# Shaping a nanobody to a cytochrome c family protein

A surface that mixes aliphatic side chains with carboxylates poses a chemical problem: a binder must shield the former from water without leaving the latter buried and unpaired. The site considered here, on a cytochrome c family protein from Pseudomonadota, is such a surface, and the binder is a 123-residue nanobody. However reasonable they look, the structures and binding effects described are all predictions, not measurements.

Target sequence: MKRLVFIAGGGAALIGAALYAYTTVSAETDRVVLKDTDPVIVALGASVYEANCASCHGANLEGQANWRSPDEDGRLPAPPHDETGHTWHHDGDTLFRLTKYGTGALIGDPDYASNMPIYEGVLSDEEIIAVLSYIKSTWPDDVRARHDEMENRQ

Starting nanobody: QVQLVETGGGLVQAGGSLRLSCVASGGTFSTFIMGWFRQAPGKERDFVAGILPRVGRTYYQDSVKGRFTISRDNAKNTVYLQMNSLKPEDTAVYYCKALTNLLGRRRSDEDVWGRGTLVTVSS

Folding the sequences together gives this model.
């Protein structure tokens, strides 16, 4: 009985290993991209932005005054998320990881001090993609097109 | 392929109520982001309400907050829009929409719309 199960389990293990390898390869090649043209995700993203982002980044994505200069604690004020800031210089996957895990995790510096919250466990992945998609949807057409080109090269 | 069918539209007096239903077939409904949109004559299609799959959070256009409620029943593959305190300006064709692959890491996504159901609110 156990020998028959192990023989059948051996075949199942080989099939399972192949499926595992297939899924891990697919997952490693997939990256988050923003969905700035989808009307449902953009609408949800606007709501997420108002609730979680606008108090620091501005209702009009304008950022805080003097955002290029550290405050007295050495931390940067919230930058703009419009075309005058640097948000559109990063692909969607980088923006997603920065929002979810924070700058320190992204650059490998666990002591990095930031005024921006880490959203892991606070916002779902859907909500993070939604807010970033909303932000992108507000950019001028040429900026969005350049960002699209950057994402398509991945 | 995912298909969506709305029901529940009709004629109602101002101040009345309607419940719209949208039944999905195909795909894995419990993972979809679902939304309701509406299009009044001569206007663009506007967002009304949305609902996330896992957290189940709901989002509303300001003009419908407190009057409309979106909900989902994953066992029935159905999203609902309960519309209370209806006003003549709520008159529109109401469309159900699914976003079926948000967490897929591909740019292209299968956008699915229903055919719509007409809601007419008489004064």
């Amino acid at each position: 009985m156990k020998r028959l199960v192990f023989i059948a389990g051996g075949g199942a293990a080989l099939i399972g290993a192949a499926l595992y390898a297939y899924t891990t390869v697919s997952a490693e090649t997939d990256r988050v991209v923003l969905k700035d043209t989808d009307p449902v995700i953009v609408a949800l993203g606007a709501s997420v932005y108002e609730a979680n982002c606008a108090s620091c980044h501005g209702a009009n994505l304008e950022g805080q005054a003097n955002w290029r200069s550290p405050d007295e604690d050495g931390r940067l004020p919230a930058p703009p998320h419009d075309e005058t800031g640097h948000t559109w210089h990063h692909d969607g996957d980088t923006l997603f990881r920065l929002t979810k895990y924070g700058t320190g995790a992204l650059i490998g510096d666990p002591d990095y001090a930031s005024n921006m919250p880490i959203y892991e466990g606070v916002l779902s992945d859907e909500e993070i993609i939604a807010v970033l998609s909303y932000i992108k949807s507000t950019w001028p057409d040429d900026v969005r097109a350049r960002h699209d080109e950057m994402e398509n090269r991945q | 392929q995912v298909q969506l069918v709305e029901t529940g539209g009709g004629l109602v007096q101002a101040g009345g109520s309607l419940r719209l239903s949208c039944v999905a077939s195909g795909g894995t409904f419990s993972t979809f982001i679902m939304g309701w949109f509406r299009q009044a004559p001569g206007k663009e299609r506007d967002f009304v309400a949305g609902i996330l799959p896992r957290v189940g959070r709901t989002y509303y256009q300001d003009s419908v907050k407190g009057r409309f409620t979106i909900s989902r029943d994953n066992a029935k593959n159905t999203v609902y829009l309960q519309m209370n305190s209806l006003k003549p300006e709520d008159t529109a064709v109401y469309y159900c929409k699914a976003l079926t692959n948000l967490l897929g890491r591909r740019r292209s996504d299968e956008d699915v719309w229903g055919r719509g159901t007409l809601v007419t609110v008489s004064s």

Residues are numbered sequentially along each chain, not by an antibody scheme. Initially, the binder's framework residues F37, F47 and W113 cover the target's P39, V40 and A43. Its CDR2 loop meets the target's L44, E126 and E127, while CDR3 reaches D38, I41 and I129. Each mutant is made from, and compared with, the best design so far, called the template.

## The CDR loops and the aliphatic patch

The combination T31D, V55L and L99I is predicted to impair binding. Binder position 31, in CDR1, has no steady contact with either side chain, and position 55, in CDR2, loses a faint touch on the target's S124. In CDR3, L99 lies against the target's D38, V40 and I41, whereas I99 misses D38. The binder's R57 also stops packing on the target's E127, so the loss has several possible sources.

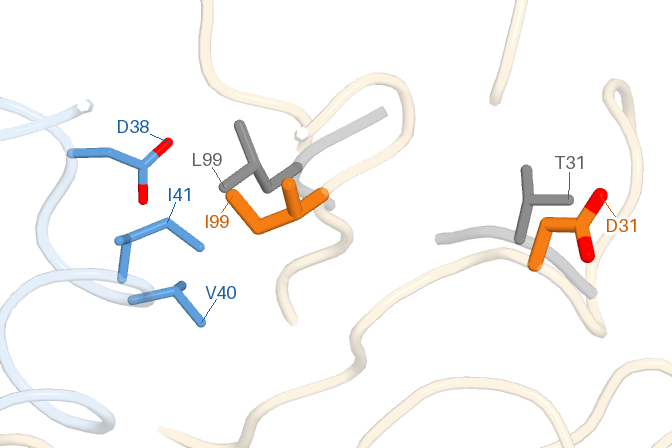
L99I and T31D with target D38, V40 and I41, with old side chains gray, new ones orange and target residues blue. In every panel, a dashed line is a polar contact in that particular model; some don't hold up in repeat predictions, and the text doesn't count them.

For R57I, Y59I and L102F together, the predicted effect is strongly negative. In the template, the binder's R57 forms a salt bridge with the target's E127, and Y59 hydrogen-bonds to the same carboxylate while covering L44, S47 and V48. Isoleucine can supply neither polar bond, and phenylalanine adds bulk where L102 meets the target's I41, E126 and I129. These explanations remain inferences, since the mutant yields no reliable binding geometry.

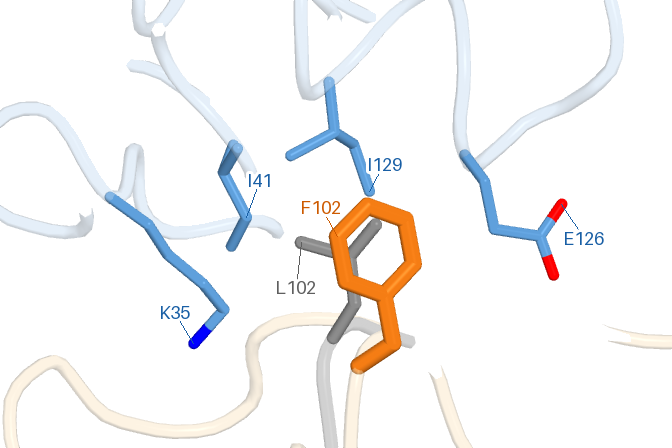
L102F with target K35, I41, E126 and I129.

L99I alone is predicted to be harmful. The side chain again keeps the target's V40 and I41 but loses D38. The binder's W113 also leaves the target's P39, although L102 gains K35. Isoleucine branches closer to the backbone than leucine, a shape that seems to fit less well in this template.

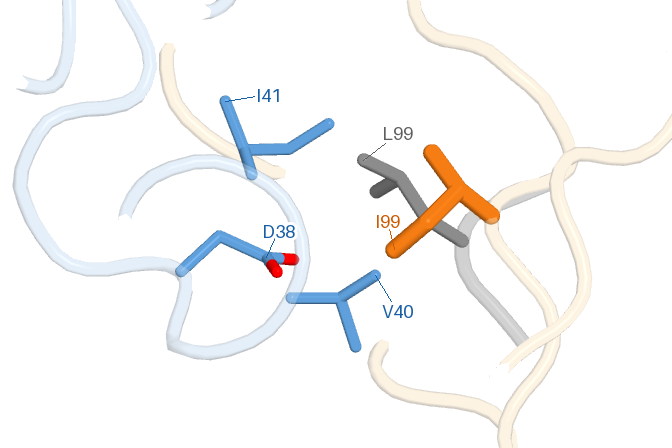
L99I with target D38, V40 and I41.

The single change L102V is predicted to improve binding. Valine gives up leucine's contacts with the target's I41 and I129, keeps E126, and gains a backbone hydrogen bond to K35. The shorter side chain may let CDR3 settle closer to the target. This mutant becomes the template.

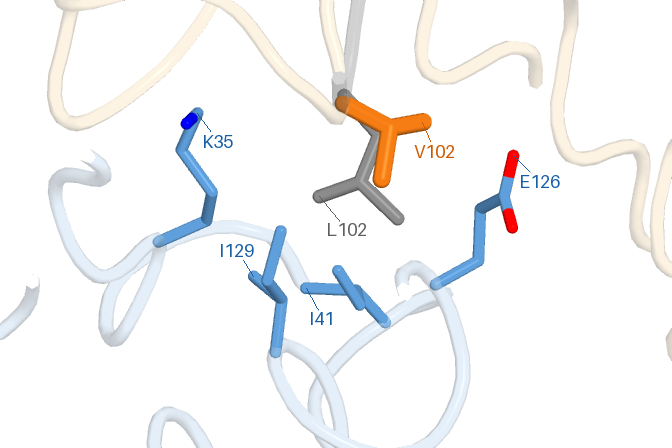
L102V with target K35, I41, E126 and I129.

Adding I33V, L52I and L99I has a positive predicted effect, and all three are kept. In CDR1, the binder's I33, by now resting on the target's V40, I41 and L44, gives way to a valine that touches E126. Position 52, in CDR2, retains the target's L44 and E127, while position 99 exchanges D38 for V40. The binder's R105 also gains the target's T29 and R31. No single change can be credited, but a substitution that was unfavorable alone can evidently belong to a favorable set.

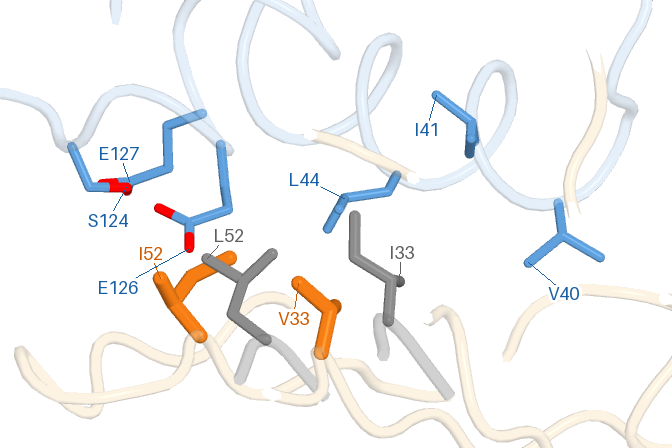
L52I and I33V with target V40, I41, L44, S124, E126 and E127.

## Around the target's D38

D111S, in CDR3, is predicted to impair binding and is set aside. The aspartate has no steady contact in this template, and serine only grazes the target's D38. Removing a negative charge near D38 looks sensible, but no bond replaces it, and the binder's I52 loses the target's L44.

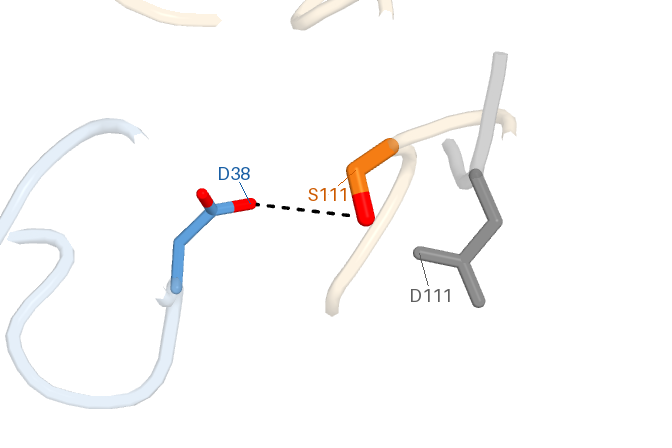
D111S with target D38.

When P53V accompanies D111S, the predicted effect is positive. The nanobody shifts on the target, and S111 now hydrogen-bonds to D38. The binder's D109 gains the target's K35, while I99 loses V40, V102 its bond to K35, and R105 its packing on T29. Position 53 has no steady contact before or after, so removing proline may act indirectly, by altering the CDR2 backbone. Both changes enter the template.

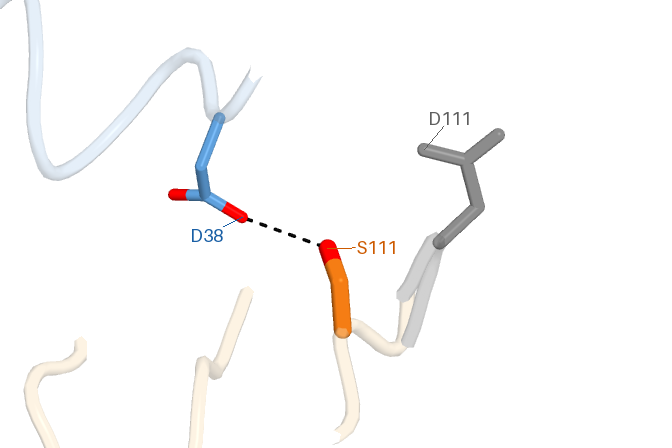
D111S with target D38, with the previous binder overlaid on the new pose.

## The loops facing the acidic surface

G35H, R57P and V102A are together predicted to be very harmful, leaving no dependable model of the complex. The binder's G35 only just reaches the target's V40 and may have no room for histidine. Proline removes R57's salt bridge to the target's E127, and alanine shortens V102, which now rests on I41 and I129. Any of these could be responsible.

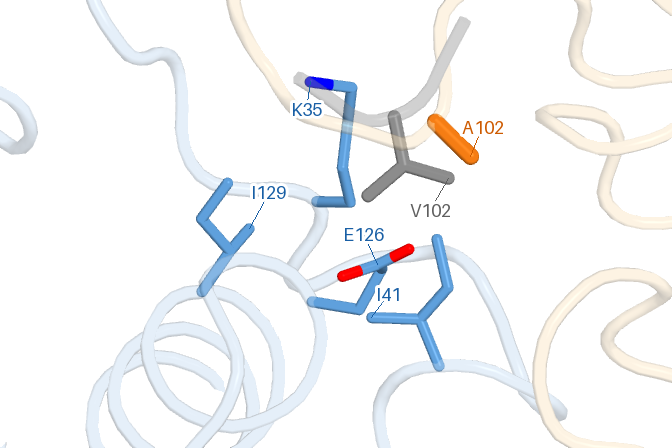
V102A with target K35, I41, E126 and I129.

The charge reversal R106D, in CDR3, is predicted to be harmless but no help, so arginine stays. R106 packs on the target's V33 and pairs with D148 and E151, but also lies near the like-charged K136. Aspartate merely brushes the target's R31, V33 and K35, while the binder's R107 takes over the packing on V33. That replacement and the relief of repulsion may offset the lost salt bridges.

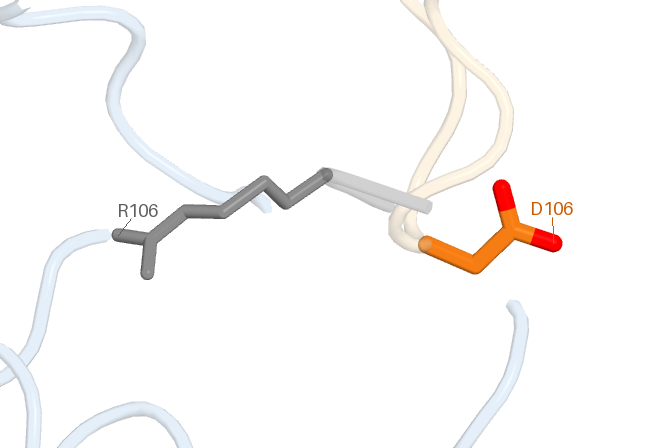
R106D, with the previous binder overlaid on the new pose and no target residue near enough to show.

Pairing R54Y with R106T is predicted to impair binding severely. In CDR2, tyrosine trades R54's salt bridge with the target's E126 for a glancing contact. Threonine loses R106's salt bridges and only skims the target's K35. Since position 106 tolerated aspartate, suspicion falls on R54Y, although this mutant cannot separate the two.

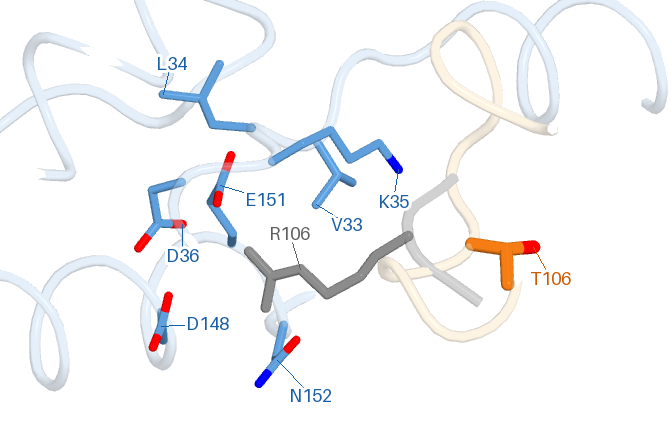
R106T with target residues including V33, K35, D148 and E151.

The CDR2 changes I52L and Y59T have a negative predicted effect. Leucine keeps the target's L44 and E127 but loses E126. Threonine touches the target's A43 and L44, yet lacks tyrosine's contact with V48 and its hydrogen bond to E127, probably because its hydroxyl sits on too short a side chain. Several other contacts rearrange as well.

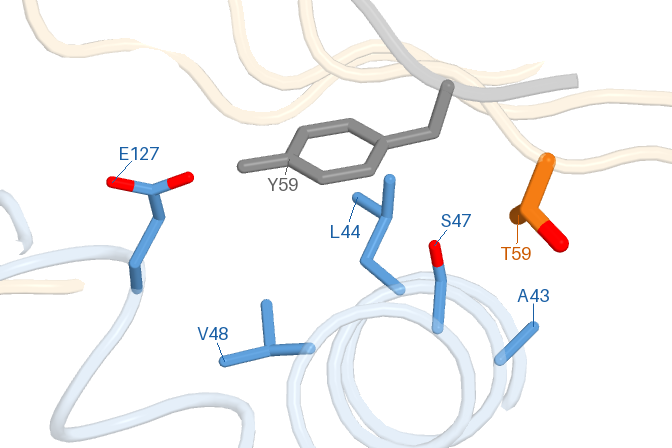
Y59T with target A43, L44, S47, V48 and E127.

R54G by itself is predicted to be harmful. The salt bridge to the target's E126 disappears, and glycine makes no steady contact. New CDR3 contacts, including a backbone hydrogen bond from the binder's R106 to the target's K35, apparently fail to compensate. This supports a role for positive charge at position 54, though glycine may also loosen the loop.

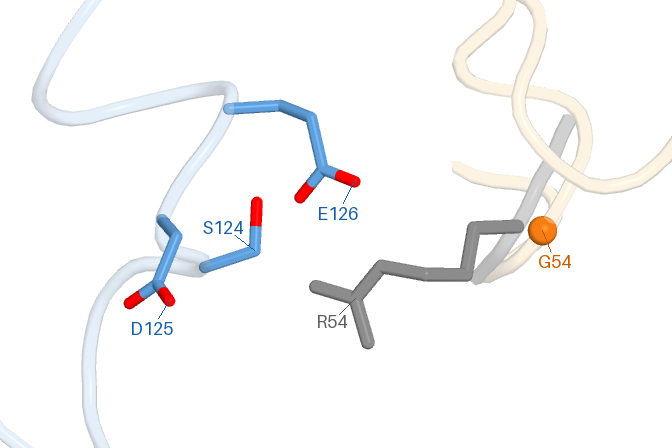
R54G with target S124, D125 and E126.

## Side-chain shape and packing in CDR3 and CDR1

L103I is predicted to leave binding essentially unchanged, and is not adopted. Both isomers lie against the target's D125 and E126, suggesting that branching matters little here, although the binder's D109 loses the target's K35.

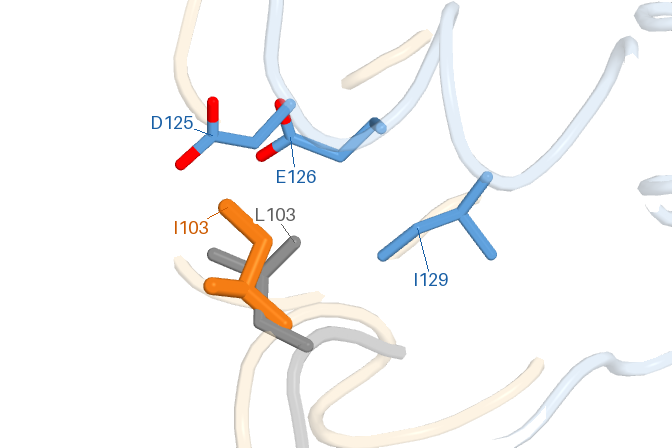
L103I with target D125, E126 and I129.

With M34S and R105Y, the predicted effect is strongly negative, and no trustworthy pose emerges. In the template, the binder's M34 scarcely reaches the target's V40, and R105 only brushes T29, D30, R31, V33 and K35. Such light contacts do not explain the result. Position 34 usually points into a nanobody's core, so serine might undermine the support for CDR1.

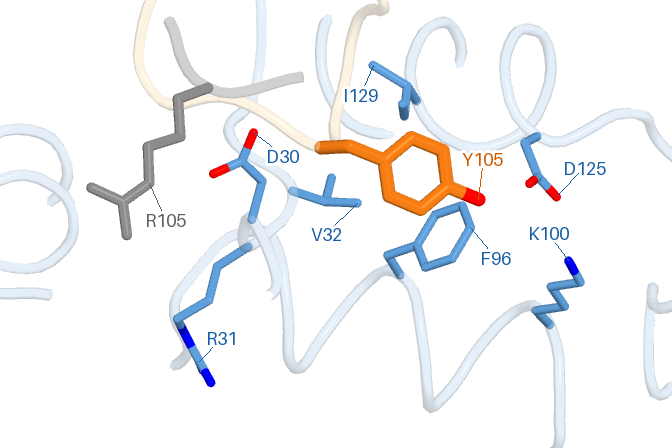
R105Y with target residues including D30, R31 and V32, with the mutant overlaid on the template's pose.

Restoring two starting residues, V33I and I99L, has a neutral predicted effect, and the template stands. Binder position 33 keeps the target's V40 and I41 and exchanges E126 for L44, while V102 moves from I41 and I129 to E126. Either residue at 99 covers the target's K35, D38 and I41. This hints that L52I drove the earlier three-change gain, though it was never tested alone.

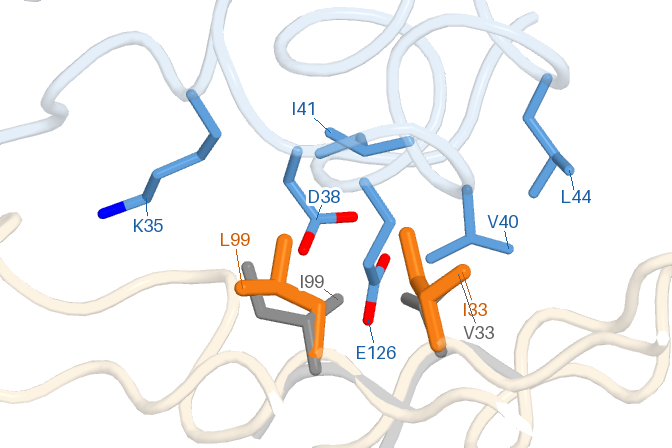
V33I and I99L with target K35, D38, V40, I41, L44 and E126.

## What the site asks of a binder

The best design carries I33V, L52I, P53V, L99I, L102V and D111S. It is predicted to bind far better than the starting nanobody, with a confidently modelled interface.

Final nanobody: QVQLVETGGGLVQAGGSLRLSCVASGGTFSTFVMGWFRQAPGKERDFVAGIIVRVGRTYYQDSVKGRFTISRDNAKNTVYLQMNSLKPEDTAVYYCKAITNVLGRRRSDESVWGRGTLVTVSS

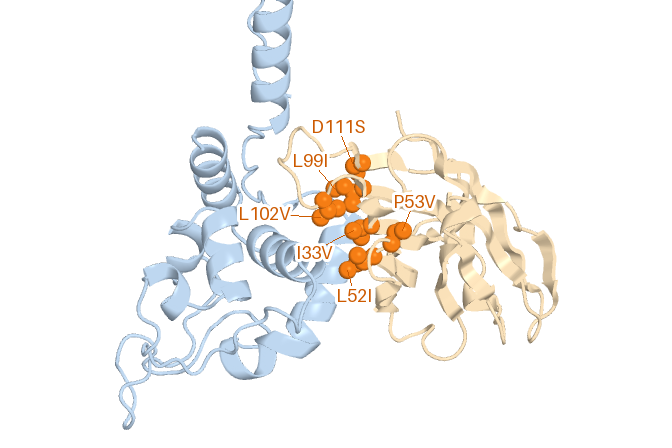
The final complex, with the target pale blue, the binder pale orange and the changed side chains as orange spheres.

The predictions favor nonpolar cover for the target's P39, V40, I41, A43 and L44. This comes from the binder's aromatic F37, F47 and W113, which were never varied, and from aliphatic residues at 33, 52, 99 and 102. Valine is preferred to leucine at 102, whereas the choice between similar side chains at 33, 99 and 103 matters little in the finished design.

The modelled interface also gives the nearby carboxylates partners: the binder's R54 for the target's E126, R57 and Y59 for E127, and K97 and S111 for D38. Serine at 111 is favored only alongside V53, and the salt bridges from R106 appear dispensable.

Above all, the predictions argue against stripping E126 or E127 of their partners. Every mutant that replaces the binder's R54, R57 or Y59 fares worse, although only R54 is tested alone. Changes at the lightly contacting positions 34, 35 and 105 also call for caution, as they appear only in combinations with large predicted losses.